Interviewer: The target is an actinomycete glutaredoxin family protein: MSGRPARVLLYSRPGCHLCDDARTVVEQVCAELGERFEEVDITTSPDLQDRFGEEIPVTFVDGRQHDFWRVDPARLRAALA

The starting nanobody, numbered sequentially like the target, is: QVQLQESGGGLVQPGGSLRLSCAASGSSVSDYPVGWYRQAPGKQREPVAISYLDGYILYAEPVKGRFTISRDNAQNKVYLQMNSLKPEDTAVYYCWLKDLETYRSSWGQGTQVTVSS

Folding the sequences together gives this model.
């Protein structure tokens, strides 16, 4: 299963305290449900910074934007179900 | 393109209340996540309240229990009721809307809220 695309994408940047909190939630929920996530540092892309820089952390589930700023475990679990 | 204009800011004593209003045009607020951000002098703009399309509402911890975001889809407006105001609530408040197809944000020009004796 390690070759499957991740269902969760987390946009973040270094030095972002809220991003660290969100990562913890995403790691926990994904581990519980047997899902994978990937993280993208938005500072590597001017386009990502323009679109998401005021809202990070931003999560996507299955290619659709899910939550901004924070990640609620119950909401993420429901989106992955 | 959606255009947003805030109103209702002003000078208020600690413990007082204000209701901010955001009038939208060009599109319906019912189609977008909407929210309020604020920027105090010398600080970065920060989220205060976000209302998601599915009805979920998220508040910043310092304002929980004191601020309430709401929508009026018929008048195409978003409100922020601010109660029990404190000096640390002093900031320019911005109405915000997110287009989930383009991922571009729309911002108002801001309304000043000053909480002082």
């Amino acid at each position: 299963m390690s070759g499957r695309p991740a269902r969760v994408l987390l946009y973040s940047r270094p030095g972002c305290h809220l991003c660290d909190d969100a990562r913890t939630v995403v790691e926990q929920v994904c581990a519980e449900l047997g899902e994978r996530f990937e993280e993208v540092d938005i500072t590597t892309s001017p386009d990502l910074q323009d679109r998401f820089g005021e809202e990070i952390p931003v999560t996507f589930v299955d290619g659709r934007q899910h939550d901004f700023w924070r990640v609620d475990p119950a909401r993420l679990r429901a989106a992955l179900a | 393109q959606v255009q947003l204009q805030e109103s209702g800011g002003g000078l208020v004593q600690p413990g007082g209340s204000l209701r901010l209003s955001c009038a939208a045009s060009g599109s319906s607020v019912s189609d977008y996540p909407v929210g309020w951000y604020r920027q105090a002098p010398g600080k970065q703009r920060e989220p205060v309240a976000i209302s998601y399309l599915d009805g979920y509402i998220l508040y910043a911890e310092p304002v929980k229990g004191r601020f309430t975001i709401s929508r009026d889809n018929a008048q195409n407006k978003v409100y922020l009721q601010m109660n029990s105001l404190k000096p640390e609530d002093t900031a320019v408040y911005y109405c915000w809307l997110k287009d989930l197809e383009t991922y571009r944000s729309s911002w108002g020009q801001g309304t000043q809220v000053t909480v002082s004796s």

Where do they meet?

Designer: Around the target's Phe68 and Trp69, a neighbouring strand carrying Gln65, and a charged helical stretch including Arg51, Glu54 and Glu55. The binder uses mainly CDR2, CDR3 and its framework. All structures and binding effects here are computed, not measured, and may be mistaken.

Interviewer: What do the binder substitutions Leu58 to Gln and Lys98 to Tyr do?

Designer: The mutant ranks better and becomes the template, the design later mutants build on. In CDR2, Gln58 adds hydrogen bonds to the target backbone at Phe68 and Arg70, which leucine's side chain cannot make. In CDR3, Tyr98 keeps lysine's packing but loses its salt bridge to target Glu55. Glutamine plausibly drives the gain, though neither change is isolated.

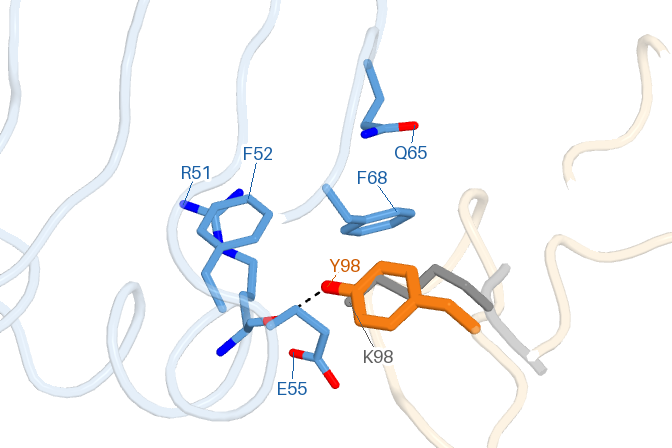
Lys98 to Tyr near Arg51, Glu55 and Phe68, with the old side chain gray, the new orange and target residues blue. Dashes in these pictures mark polar contacts in a single prediction; the discussion ignores those that don't recur across predictions.

Interviewer: Ile50 to Tyr, with Leu100 to Thr?

Designer: Predicted affinity decreases. CDR2's Tyr50 still packs against target Phe68 and Trp69, while CDR3's shorter Thr100 hardly reaches target Gln65. That lost contact or tyrosine's bulk may be responsible.

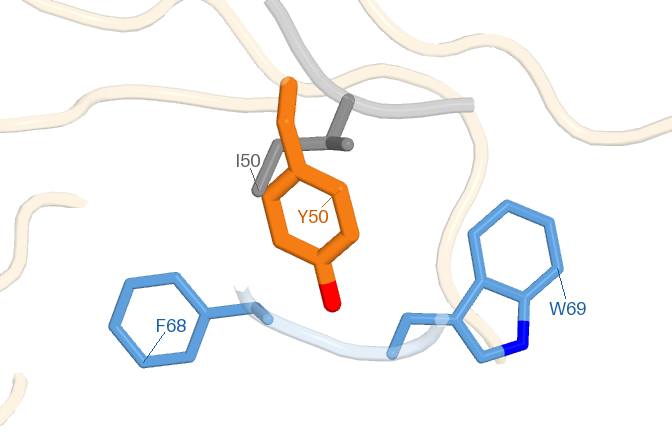
Ile50 to Tyr beside target Phe68 and Trp69.

Interviewer: Leu100 to Ile, with Ser105 to Gly?

Designer: These are predicted to be tolerated, with no gain, so the template stays. Ile100 only grazes target Gln65, and Gly105 loses serine's hydrogen bond to target Glu55. Neither original contact seems essential here.

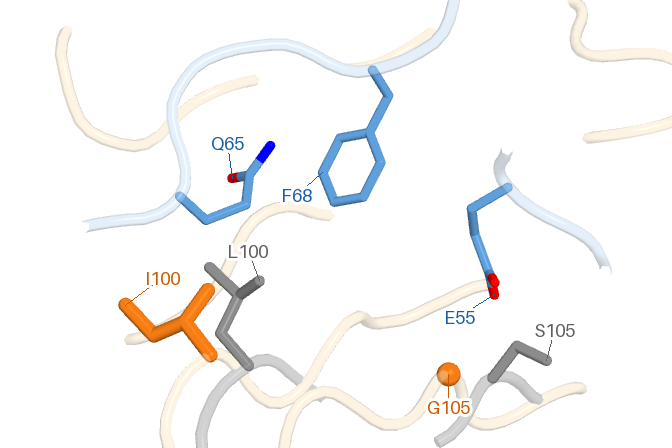
Ser105 to Gly and Leu100 to Ile near target Glu55 and Gln65.

Interviewer: In CDR2, Tyr56 to Asn and Tyr59 to Val?

Designer: The mutant ranks worse. Asn56 still lies against target Arg75, and position 59 had little contact to lose. The contacts offer no clear explanation.

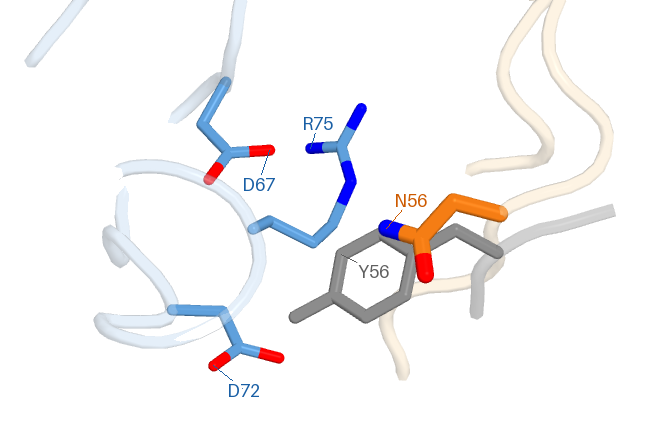
Tyr56 to Asn near target Asp67, Asp72 and Arg75.

Interviewer: Gln58 to Ala, with Arg104 to Leu?

Designer: Predicted affinity decreases sharply, and no reliable complex emerges. Alanine cannot make glutamine's hydrogen bonds to the target backbone. CDR3's Arg104 only brushes the target in this template, but losing its charge could matter too.

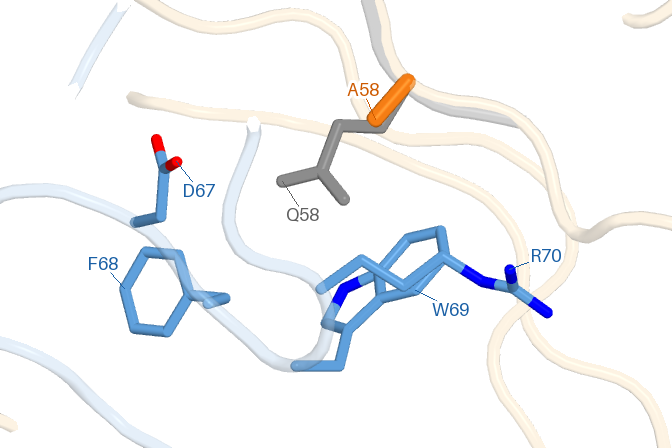
Gln58 to Ala, laid onto the template's pose, near target Phe68, Trp69 and Arg70.

Interviewer: Tyr52 to Ile and Tyr56 to Val?

Designer: They are predicted to be severely damaging, leaving the binder's placement uncertain. In the template, CDR2's Tyr52 packs on target Asp67 and Phe68 and hydrogen-bonds to the Phe68 backbone, while Tyr56 covers target Arg75. Short aliphatic side chains probably cannot replace those rings.

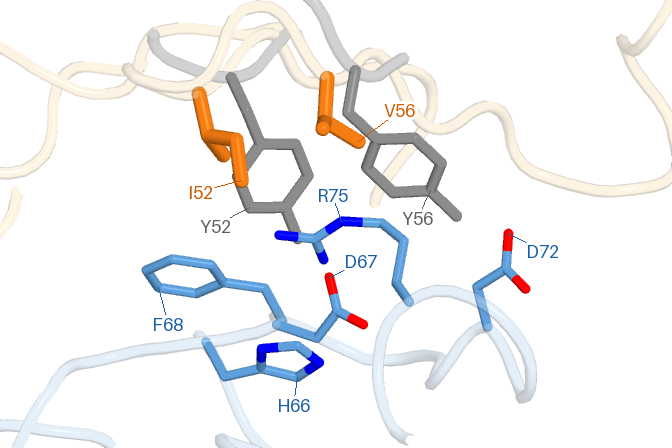
Tyr52 to Ile and Tyr56 to Val near target Asp67, Phe68 and Arg75.

Interviewer: Tyr52 to Leu, with Trp96 to Tyr?

Designer: This ranks worse. Leu52 loses tyrosine's packing and hydrogen bond. CDR3's Tyr96 still bonds to target Glu55, but both it and binder Pro33 lose touch with target Phe68. Uncovering that ring probably costs nonpolar burial.

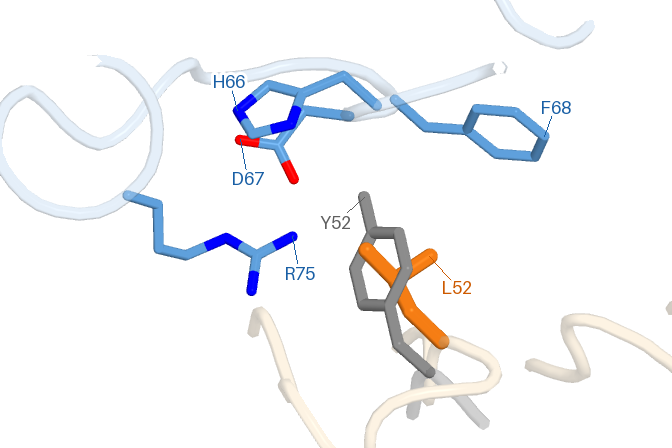
Tyr52 to Leu near target Asp67 and Phe68.

Interviewer: Tyr98 to Glu and Arg104 to Lys?

Designer: The mutant ranks far worse, with no dependable binding arrangement. Glu98 would put a negative charge where tyrosine lies against target Glu55. Repulsion is a reasonable inference, although Lys104 may contribute.

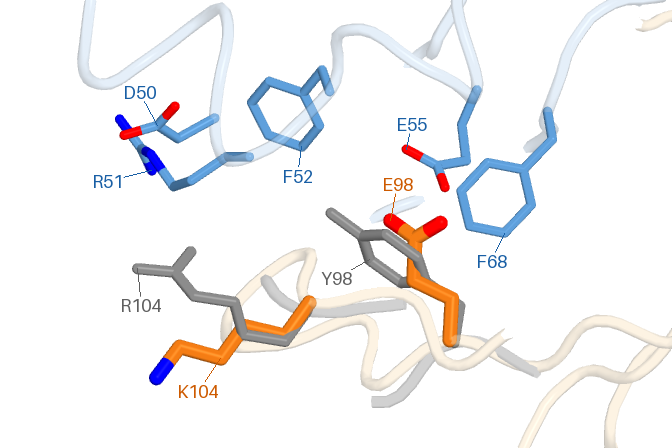
Tyr98 to Glu and Arg104 to Lys, laid onto the template's pose, near target Asp50, Arg51 and Glu55.

Interviewer: Tyr56 to His and Tyr98 to Arg?

Designer: Predicted affinity increases, and both enter the template. His56 keeps a ring against target Arg75. Arg98 retains the hydrogen bond to the target's Arg51 backbone and the packing on Glu55 and Phe68, restores the Glu55 salt bridge, and hydrogen-bonds to Gln65. Its long, positive side chain seems well suited, though histidine may share the credit.

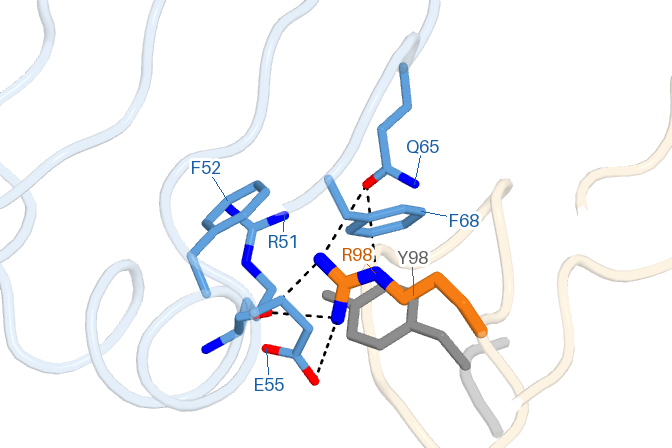
Tyr98 to Arg among target Arg51, Glu55, Gln65 and Phe68.

Interviewer: Asp54 to Glu, with Tyr103 to Leu?

Designer: The mutant ranks much worse. The longer CDR2 acid keeps its salt bridge to target Arg75. But CDR3's Tyr103 spans target Arg51, Phe52, Phe60 and Gln65, whereas leucine reaches only Phe60. Framework Tyr37 and Arg45 also lose their bonds to target Glu54, suggesting a wider shift.

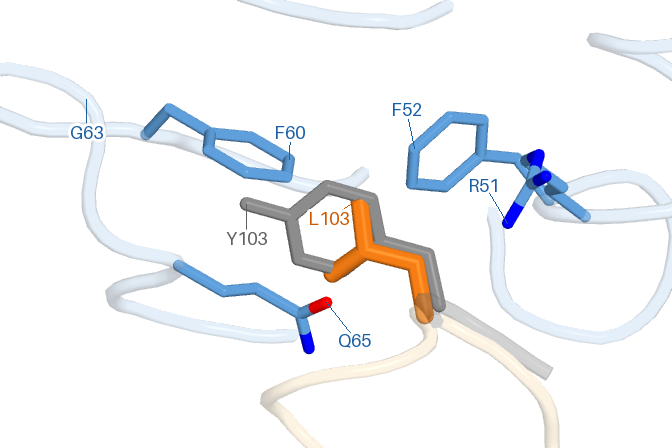
Tyr103 to Leu near target Arg51, Phe52, Phe60 and Gln65.

Interviewer: Arg104 to Ile and Ser105 to Arg?

Designer: Predicted affinity decreases steeply, and the docking is unreliable. In the current template, Arg104 forms a salt bridge with target Asp47 and packs on target Arg51 despite their like charges. Isoleucine cannot form that bridge, and Arg105 may be too large for serine's place beside target Glu55.

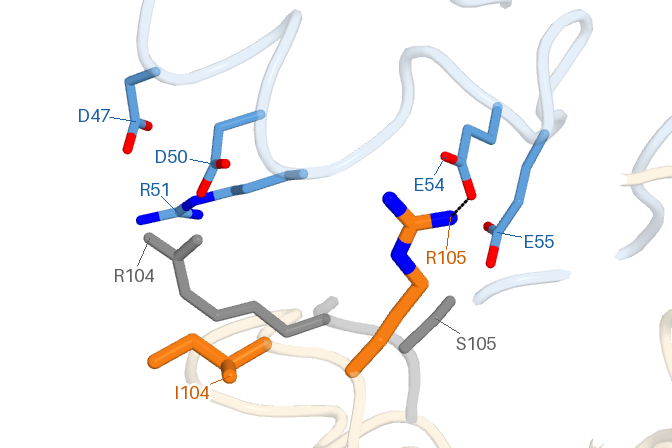
Ser105 to Arg and Arg104 to Ile near target Asp47, Arg51 and Glu55.

Interviewer: Tyr52 to His, with Tyr103 to Gly?

Designer: The pair is predicted to be highly damaging, with no trustworthy structure. Glycine removes the ring lying on target Phe52 and Phe60, and histidine may be too short to reproduce tyrosine's bond to the target's Phe68 backbone.

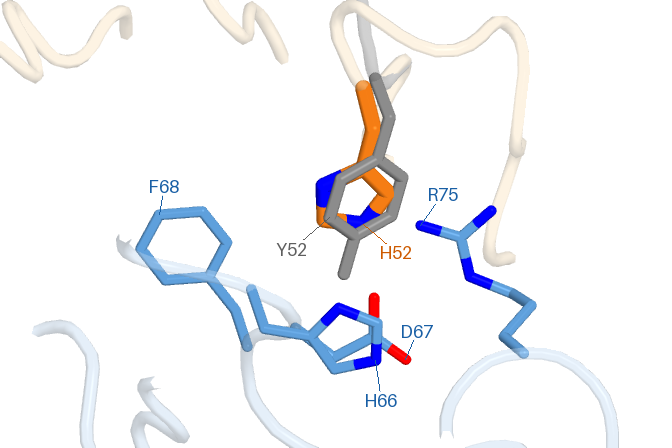
Tyr52 to His, laid onto the template's pose, near target Asp67 and Phe68.

Interviewer: In CDR3, Thr102 to Ala and Arg104 to Gly?

Designer: This ranks far worse. Thr102 has little contact to lose, but Gly104 gives up the salt bridge to target Asp47. Binder Arg98 also loses its bond to target Gln65, and new contacts elsewhere apparently do not compensate. Glycine may loosen the loop.

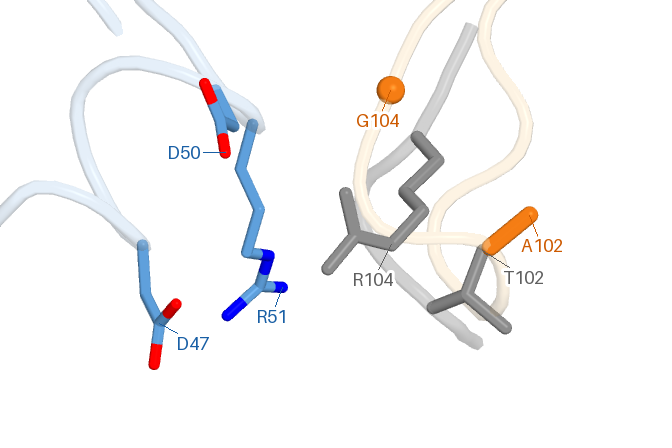
Arg104 to Gly and Thr102 to Ala near target Asp47, Asp50 and Arg51.

Interviewer: Trp96 to Tyr and Tyr103 to Phe?

Designer: Predicted affinity decreases. Tyr96 keeps tryptophan's contacts here, but Phe103, lacking the hydroxyl, no longer touches target Gln65, and binder Arg98 comes off target Phe68. Either substitution could disturb the fit.

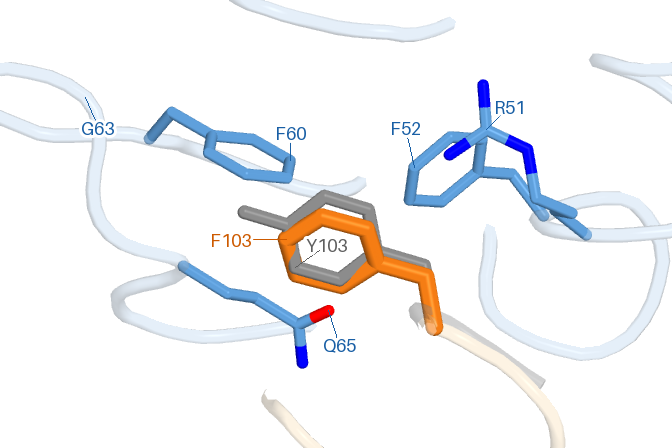
Tyr103 to Phe near target Phe52, Phe60 and Gln65.

Interviewer: Gln58 to Met, with Tyr59 to Lys?

Designer: The mutant ranks considerably worse. Methionine packs on target Trp69 and Arg70 but loses glutamine's hydrogen bonds. Lys59 gains a backbone hydrogen bond to Arg70, yet binder Lys64 now sits near that positive residue. Lost polar pairing and repulsion could both contribute.

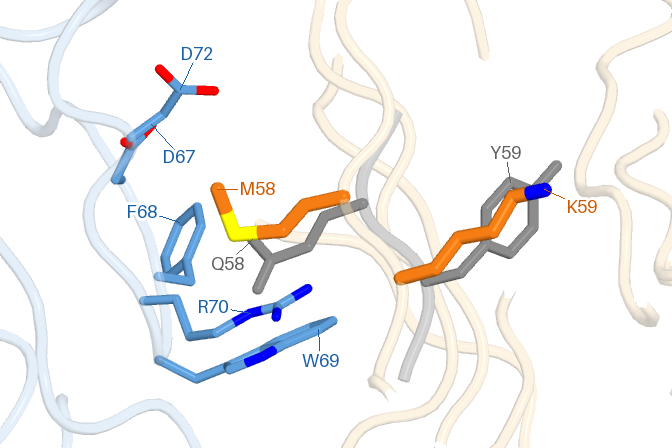
Gln58 to Met and Tyr59 to Lys near target Phe68, Trp69 and Arg70.

Interviewer: Ile50 to Val and Arg98 to Ser?

Designer: These are predicted to be very damaging, and the model cannot place the binder with confidence. Serine lacks the charge and reach to link target Glu55 and Gln65, while valine trims the side chain against target Phe68.

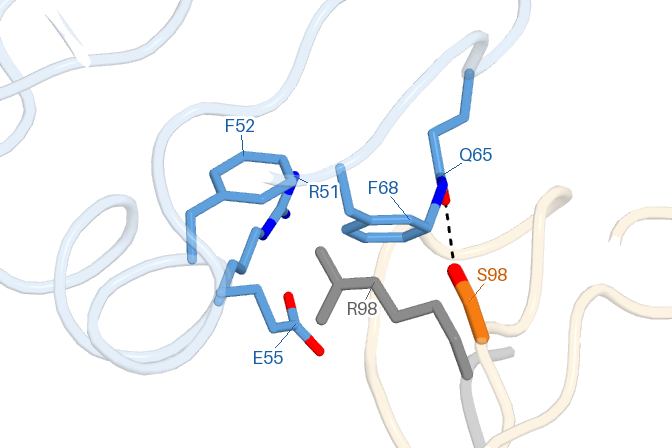
Arg98 to Ser near target Arg51, Glu55, Gln65 and Phe68.

Interviewer: Leu100 to Tyr, with Arg104 to Gln?

Designer: Predicted affinity decreases greatly. Tyr100 adds packing on target Phe68, but neutral Gln104 loses the bridge to target Asp47 and makes no lasting contact. Binder Arg98's bond to target Gln65 also goes. The extra packing apparently cannot offset these losses.

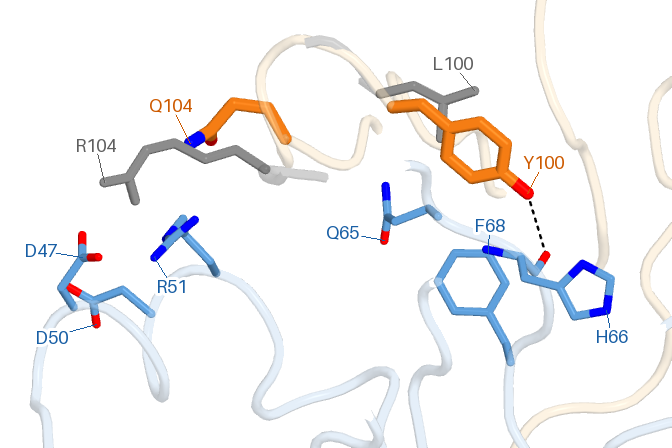
Leu100 to Tyr and Arg104 to Gln near target Asp47, Arg51, Gln65 and Phe68.

Interviewer: Leu100 to Asn alone?

Designer: It is predicted to be advantageous and joins the template. Leucine merely rests against target Gln65, whereas asparagine hydrogen-bonds to it, as the backbone of binder Asp99 now does. This isolated change suggests that the target's amide prefers a polar partner able to reach it.

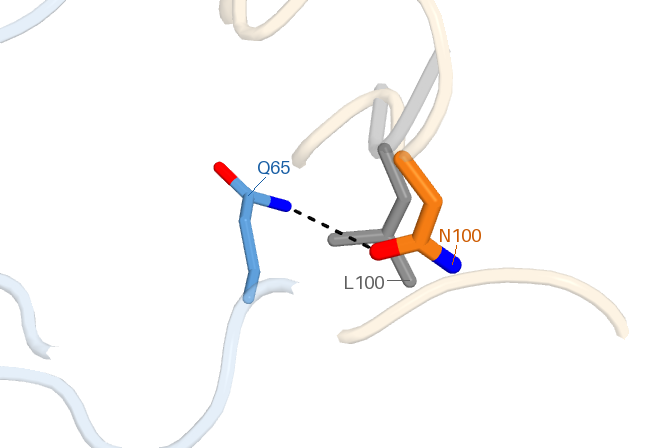
Leu100 to Asn beside target Gln65.

Interviewer: Ser105 to Thr alone?

Designer: The mutant ranks far worse. The hydrogen bond to target Glu55 survives, but binder Pro33, Arg98 and Asp99 lose contacts with target Phe68, Glu55 and Gln65, respectively. Since glycine was tolerated in an earlier pair, the added methyl may crowd this spot and shift the loop.

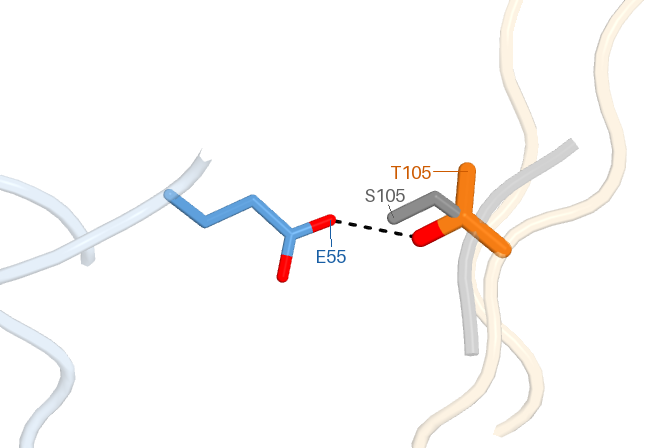
Ser105 to Thr beside target Glu55.

Interviewer: Which design comes out best?

Designer: The template carrying Tyr56 to His, Leu58 to Gln, Lys98 to Arg and Leu100 to Asn. It ranks far better than the start, with a confidently predicted interface: QVQLQESGGGLVQPGGSLRLSCAASGSSVSDYPVGWYRQAPGKQREPVAISYLDGHIQYAEPVKGRFTISRDNAQNKVYLQMNSLKPEDTAVYYCWLRDNETYRSSWGQGTQVTVSS

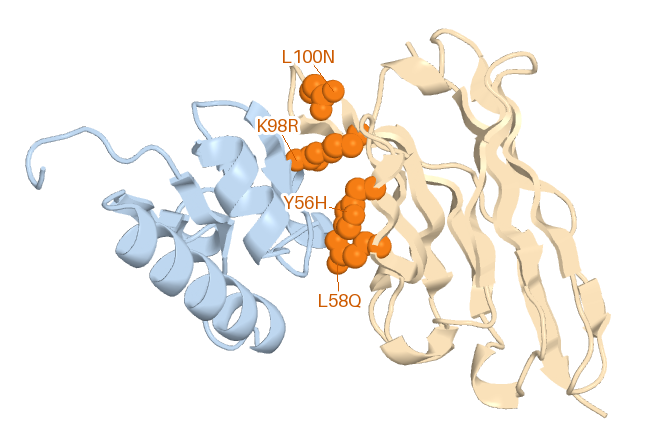
The final complex, target pale blue and binder pale orange, with side chains that differ from the start as orange spheres.

Interviewer: What does this target want from a binder?

Designer: The predictions favor surrounding target Phe68 with binder Pro33, Ile50, Tyr52 and Trp96, and keeping Tyr103 on target Phe52 and Phe60. They favor amides at binder 58, for the target's Phe68 and Arg70 backbone, and at 100, for its Gln65. Charges should be complementary: binder Arg98 with target Glu55, Arg104 with Asp47 and Asp50, framework Arg45 with Glu54, and Asp54 with Arg75, which a ring at binder 56 also covers.

They argue against shrinking the binder's aromatics at 52, 96 and 103, placing an acid or short side chain at 98, replacing Arg104, or enlarging Ser105. Most of that evidence comes from paired substitutions, so the isolated results at 100 and 105 are the clearest.